Engineer: The target is large ribosomal subunit protein uL18 from Gammaproteobacteria.

Target sequence: MFNNVIKKRQKKIRKKIEKQHENRLTVYKSNKHIYAQLYNFNGTNIITSASTLDKSFKEEIIKQDKQLNKTEKASLVGNILAEKIKAKNIKQVVFDRSGFKFHGRIKAIADSIKKNGIIC

Starting minibinder: SDEEAERLRQRMEDAIRNGAPSKELIEIAVALMDLPLQINALSPAGRMLHSMILQLMHIIDDVEDREAAEAAHQ

The predicted pose of the binder on its target:
Amino acid sequence: MFNNVIKKRQKKIRKKIEKQHENRLTVYKSNKHIYAQLYNFNGTNIITSASTLDKSFKEEIIKQDKQLNKTEKASLVGNILAEKIKAKNIKQVVFDRSGFKFHGRIKAIADSIKKNGIIC
Amino acid sequence: SDEEAERLRQRMEDAIRNGAPSKELIEIAVALMDLPLQINALSPAGRMLHSMILQLMHIIDDVEDREAAEAAHQ
Repeated sequence: MFNNVIKKRQKKIRKKIEKQHENRLTVYKSNKHIYAQLYNFNGTNIITSASTLDKSFKEEIIKQDKQLNKTEKASLVGNILAEKIKAKNIKQVVFDRSGFKFHGRIKAIADSIKKNGIIC
Repeated sequence: SDEEAERLRQRMEDAIRNGAPSKELIEIAVALMDLPLQINALSPAGRMLHSMILQLMHIIDDVEDREAAEAAHQ
């Protein structure tokens, strides 16, 4: 019984340490725009990013048959970011929740990343 | 590099002071977002970059609103 408790505690600690070493996703937003950035776990390198300001986003928005609302635009940013993350063979990211609440457009980005097969 | 970040910071300040159009502000914001930084995101330099990008996004909102209002008047 004690050996099982110790093993469960060690597994929780190891998973917490593993999350601390995962690439981190943060989001900056304004009323009209959103920018998502992926950086390494210690913040020393920006790996990739996507935003509503990017040329690639503007190209994708033109392909849409309808006008998108802010939440749908955030979902599109999430899809674009997910493709970039997959292209780098990254399978898991951890949201950095500093300075914002996890709802609305930020949640839309996270949901799009999850739907693309990335553990988030 | 630090030199690229400082050059972009000065370009940002000049553009804001001179009332640059949204297209130019967006180009500066994209350049900041593409900057290959090897700095801690929580370091002073990383926090400055975060602050600059966020500030620009808010300014771009305001300039886009003004440009839309001007176009509607014409």

Analyst: Every structure and binding effect discussed here is computed, not measured.

Engineer: The first step makes binder edits H58Q and D61V. H58 rests on target S30, while D61 hydrogen-bonds to target S30 and the backbone of N31 and K32. What happens?

Analyst: The variant ranks far lower than its parent, the starting design. The pose shifts, Q58 has no steady partner, and V61 merely leans on target S30. Valine's side chain cannot accept hydrogen bonds, which probably contributes.

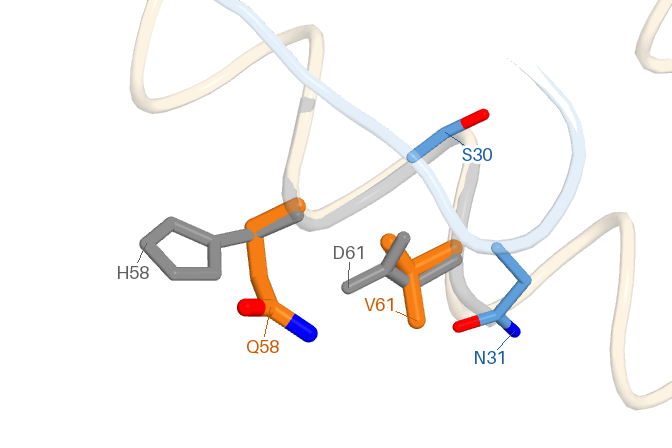
D61V and H58Q near target S30 and N31, with the old binder overlaid on the new pose, old side chains gray, new ones orange and target residues blue. Throughout, dashed lines are the polar contacts of just the one model drawn; the discussion ignores those that don't recur across predictions.

Engineer: What about M33E with E64D? M33 lies against target Y35 and S51; E64 touches target K32 and hydrogen-bonds to H33.

Analyst: The calculation strongly disfavors them and cannot place the binder reliably. Burying a charge against target Y35 may be costly, and aspartate may fall short of target H33.

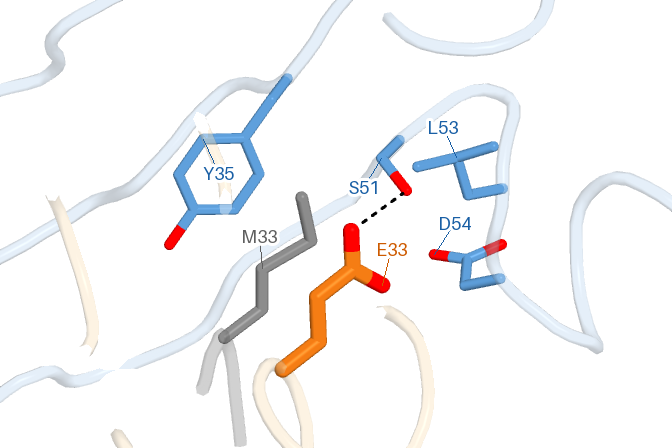
M33E beside target Y35, S51, L53 and D54.

Engineer: And I39H with M57Y? Loop residue I39 grazes target G43 to N45, while M57 nestles among target K29, S30, H33, I34 and Y35.

Analyst: These are predicted to be very harmful, leaving no dependable pose. A rigid ring may not fit where flexible methionine does.

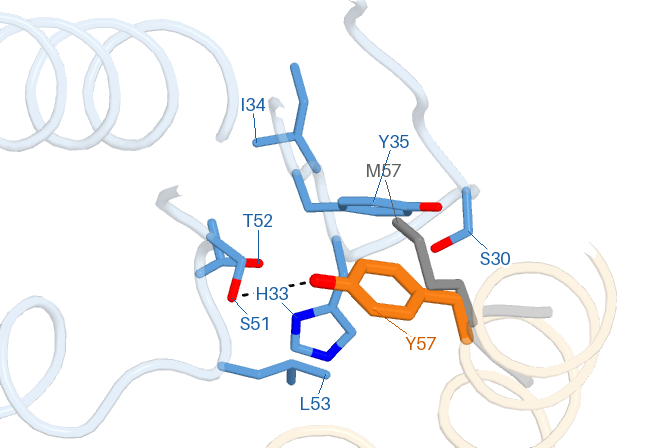
M57Y among target S30, H33, I34 and Y35.

Engineer: How do A41E and E64A fare? A41 touches target Y39 and shares a backbone hydrogen bond with target G43; E64 meets target K32 and H33.

Analyst: They rank far lower, with the pose uncertain. Glutamate could crowd the loop's close approach, and alanine cannot replace E64's hydrogen bond.

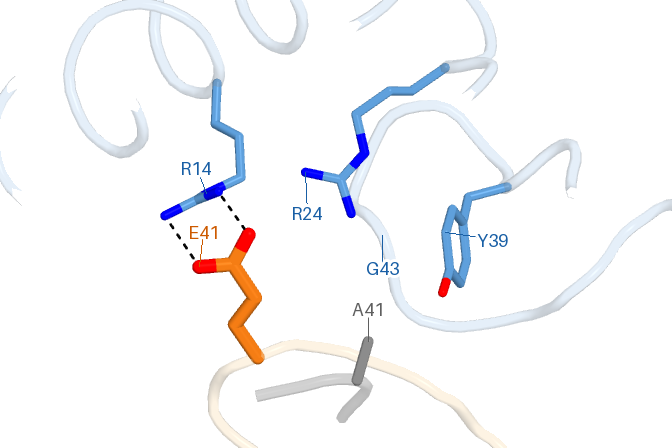
A41E with target R14, R24, Y39 and G43.

Engineer: Take I26M, N40Q and H58F. I26 contacts target L53, N40 skims target N42 to T44, and H58 meets target S30.

Analyst: The calculation disfavors the trio. M26 reaches target L53 and K58, Q40 brushes target N42, and F58 keeps target S30. These contacts don't explain the drop.

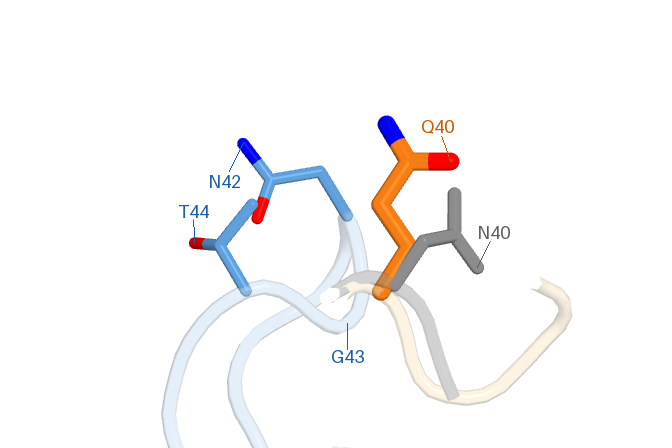
N40Q near target N42, G43 and T44.

Engineer: What of M33L and H50F, where methionine touches target Y35 and S51, and histidine target Y28?

Analyst: That pair ranks far lower. F50 keeps target Y28, but L33 loses target S51, and binder V30 leaves target L53. Branched leucine may lack methionine's reach.

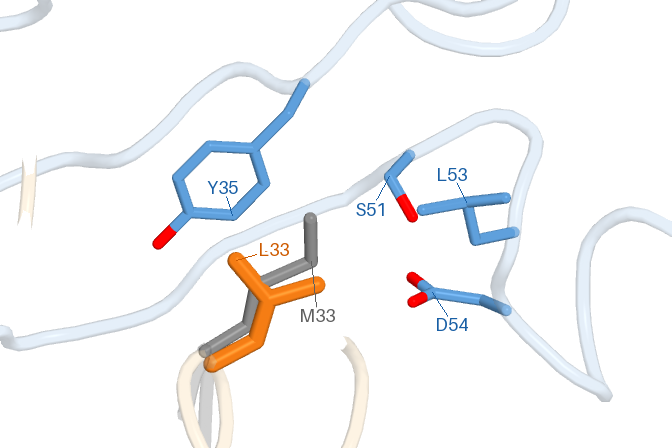
M33L beside target Y35, S51, L53 and D54.

Engineer: Suppose M33F comes with D61Q, changing that same methionine and the aspartate bonded to target S30, N31 and K32.

Analyst: The combination is strongly disfavored, and no trustworthy pose emerges. The ring may be too bulky, or glutamine too long to meet the target's loop backbone.

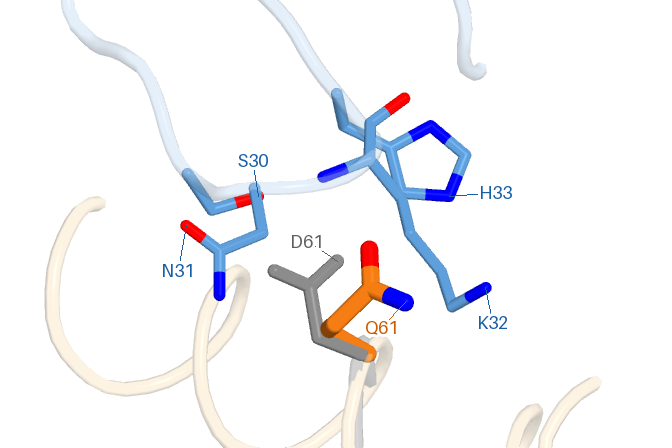
D61Q, overlaid on the parent's pose, near target S30, N31, K32 and H33.

Engineer: How about Q38R and I53F? Q38 grazes target T44 and N45; I53, on helix 3, touches target Y35.

Analyst: This ranks higher and becomes the parent. R38 has no steady contact, while F53 spans target Y35 and L53. Binder M33 adds target A50, and A41's backbone bond moves from target G43 to T44. The ring plausibly fills a hydrophobic gap, though neither edit is isolated.

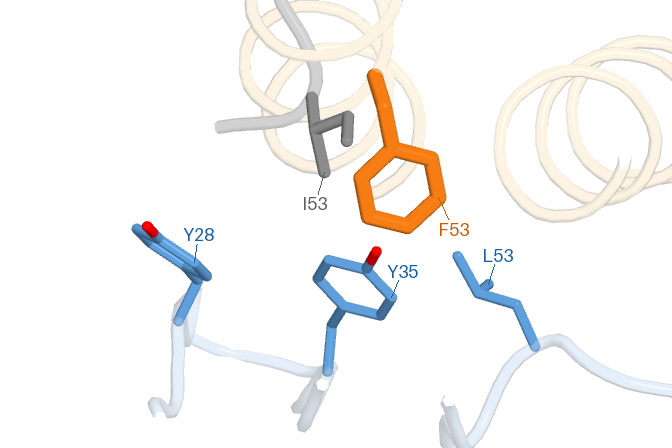
I53F with target Y28, Y35 and L53.

Engineer: On that parent, what do V30M and L37Y do? On helix 2, V30 brushes target L53 and D54, and L37 rests on target I46.

Analyst: They are predicted to be harmful. M30 reaches target K55 and Y37 hydrogen-bonds to target S49, but binder M33 loses target A50 and S51. The new contacts may not repay those displaced.

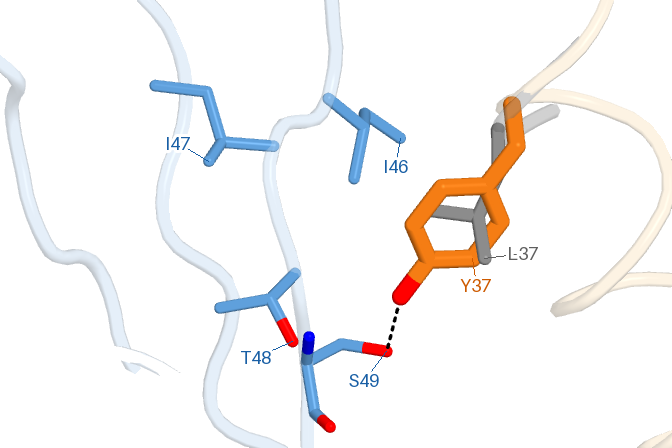
L37Y along target I46, I47, T48 and S49.

Engineer: Consider M33F, L42Q and D65E. M33 covers target Y35, A50 and S51, L42 touches target G43 and T44, and D65 forms a salt bridge with target K32.

Analyst: The calculation strongly disfavors them. F33 spreads further and Q42 bonds to target N42's backbone, but the salt bridge goes, as does binder H50's hydrogen bond to target Y28. Those losses may outweigh the gains.

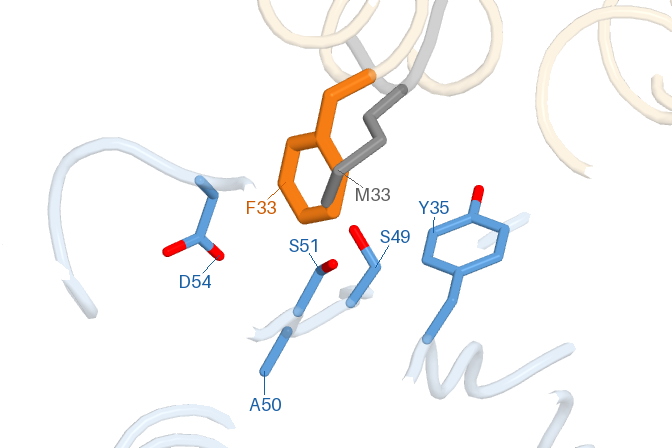
M33F with target Y35, S49, A50, S51 and D54.

Engineer: And the loop edits N40S and L42R? Both old residues touch target T44, and L42 also meets target G43.

Analyst: The result ranks far lower. S40 and R42 bond to the backbone of target T44 and N42 respectively, yet binder M33 loses target A50 and S51. The altered loop perhaps tugs helix 2 out of place.

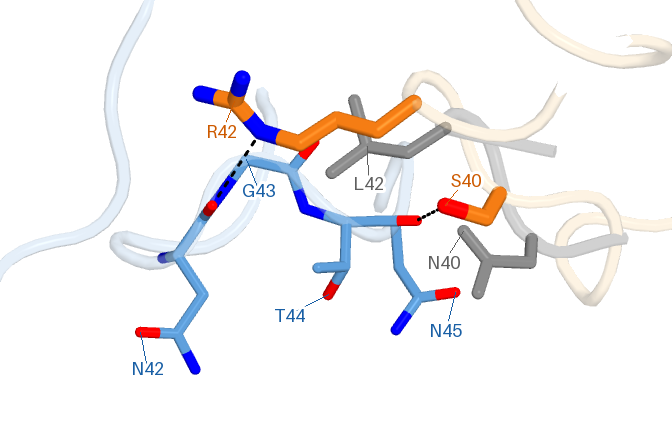
L42R and N40S near target N42, G43, T44 and N45.

Engineer: What follows from A41L, D61E and E64G? A41 sits against target T44 and I46, while the two acids engage target S30 to H33.

Analyst: The prediction is very harmful, with no reliable placement. Crowding at the binder's loop and disrupted hydrogen bonds from helix 3 could both contribute.

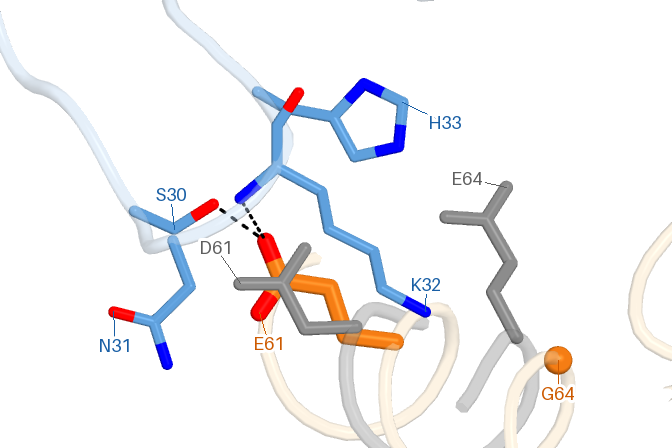
D61E and E64G beside target S30, N31, K32 and H33.

Engineer: Take I39T with F53Y. I39 skims target T44, and F53 lies on target Y35 and L53.

Analyst: They rank far lower. Both positions keep their partners, but binder A41 loses its packing against target T44 and I46, and binder M57 trades target Y28 for Y35. The added hydroxyl may suit this hydrophobic spot poorly.

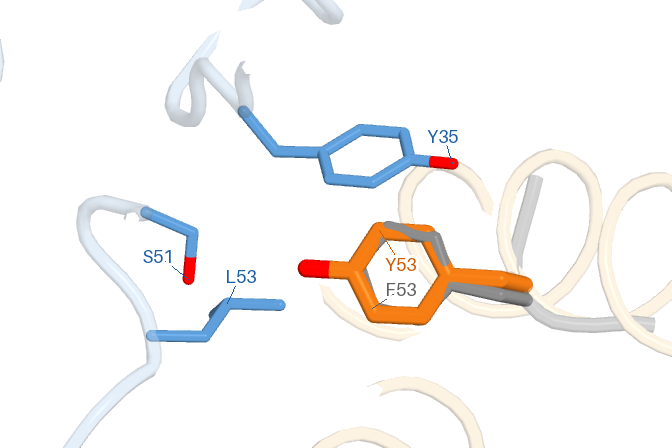
F53Y with target Y35, S51 and L53.

Engineer: What if F53Y accompanies N40Y and A41N instead? Both loop residues touch target T44, with A41 bonding to its backbone.

Analyst: This too is strongly disfavored. Y40 makes only glancing contact, N41 has no steady partner, and Y53 loses target L53. Larger residues probably prevent the loop from lying close.

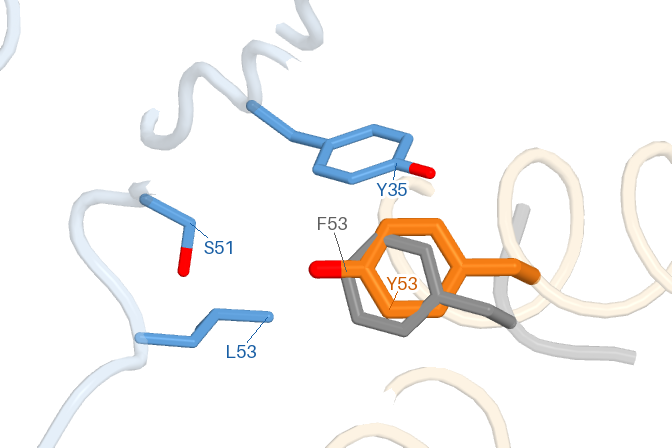
F53Y near target Y35, S51 and L53.

Engineer: How about E4A, I26T and P36Q? E4 has no steady target contact, I26 meets target L53, and P36 grazes target I46.

Analyst: The calculation favors them, so all three carry forward. A4 stays unengaged and T26 keeps target L53. Q36 rests on target I46 and hydrogen-bonds to target Y35 and Q37. Those bonds, or relieving helix 2 of a proline, may explain the gain.

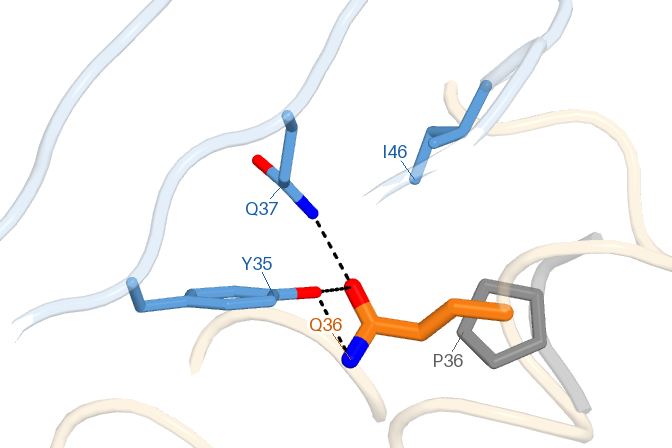
P36Q beside target Y35, Q37 and I46.

Engineer: And V30Q with H50Q? V30 brushes target L53 and D54; H50 hydrogen-bonds to target Y28.

Analyst: The pair is predicted to be helpful and joins the parent. Q30 bonds to target L53's backbone and touches target K55. Q50 bonds to target Q37, which binder Q36 releases. Glutamine's reach and amide seem to suit these polar sites.

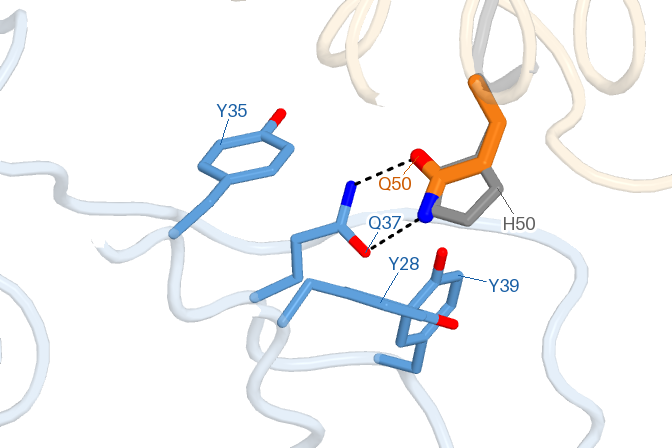
H50Q among target Y28, Y35, Q37 and Y39.

Engineer: What of L37I and N40D? L37 contacts target I46 and T48, and N40 target T44.

Analyst: They rank about level, so the parent stays. I37 keeps only target I46, and D40 just skims target T44, suggesting the lost packing matters little.

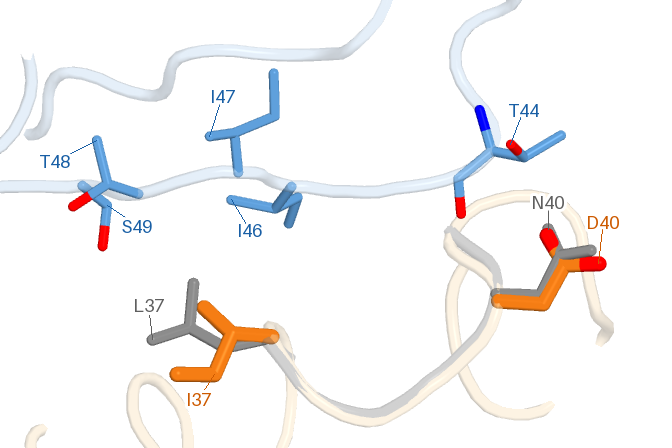
L37I and N40D near target T44, I46 and T48.

Engineer: And A29I with N40K? A29 grazes target L53, and N40 again rests on target T44.

Analyst: These are predicted to be harmless but no better, and aren't kept. I29 reaches target Y35 and K40 brushes target T44 and N45, while binder M57 loses target H33 and binder H58 loses target S30. Gains and losses apparently cancel.

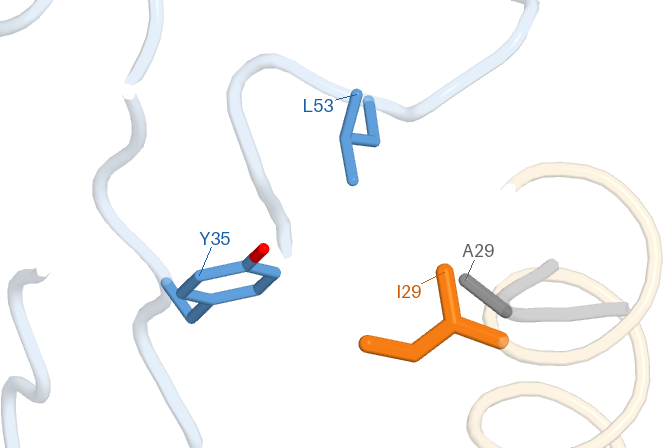
A29I beside target Y35 and L53.

Engineer: Which design ranks highest overall?

Analyst: The one carrying E4A, I26T, V30Q, P36Q, Q38R, H50Q and I53F. It ranks far higher than the start, with a confidently predicted interface.

Its sequence: SDEAAERLRQRMEDAIRNGAPSKELTEIAQALMDLQLRINALSPAGRMLQSMFLQLMHIIDDVEDREAAEAAHQ

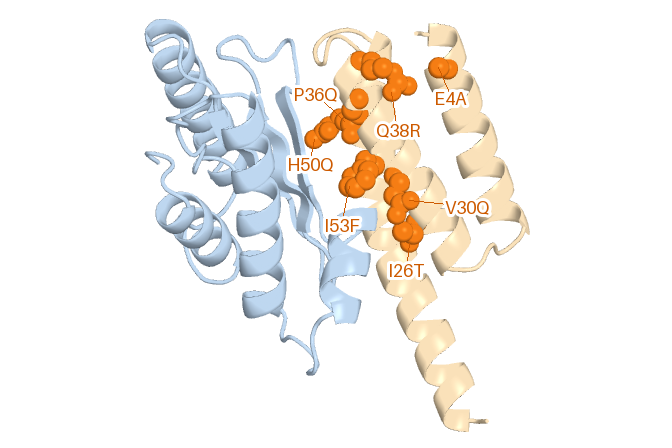
The final complex, with the target pale blue, the binder pale orange and side chains that differ from the start as orange spheres.

Engineer: So what does this target want from a binder?

Analyst: The predictions favor a hydrophobic center: flexible methionines at binder positions 33 and 57, phenylalanine at 53 against target Y35, and an aliphatic residue at 37 against target I46. Around it, they favor hydrogen-bonding glutamines at 30, 36 and 50, a small alanine at 41 where the backbones meet, and binder acids D61, E64 and D65 facing target S30 to H33.

They disfavor variants that replace either methionine, enlarge A41, put tyrosine at 53, or alter those acids, even while keeping the charge. Because the edits come in groups, each preference is an inference. Avoid trading established contacts for new ones on trust: several variants gain hydrogen bonds and still rank lower.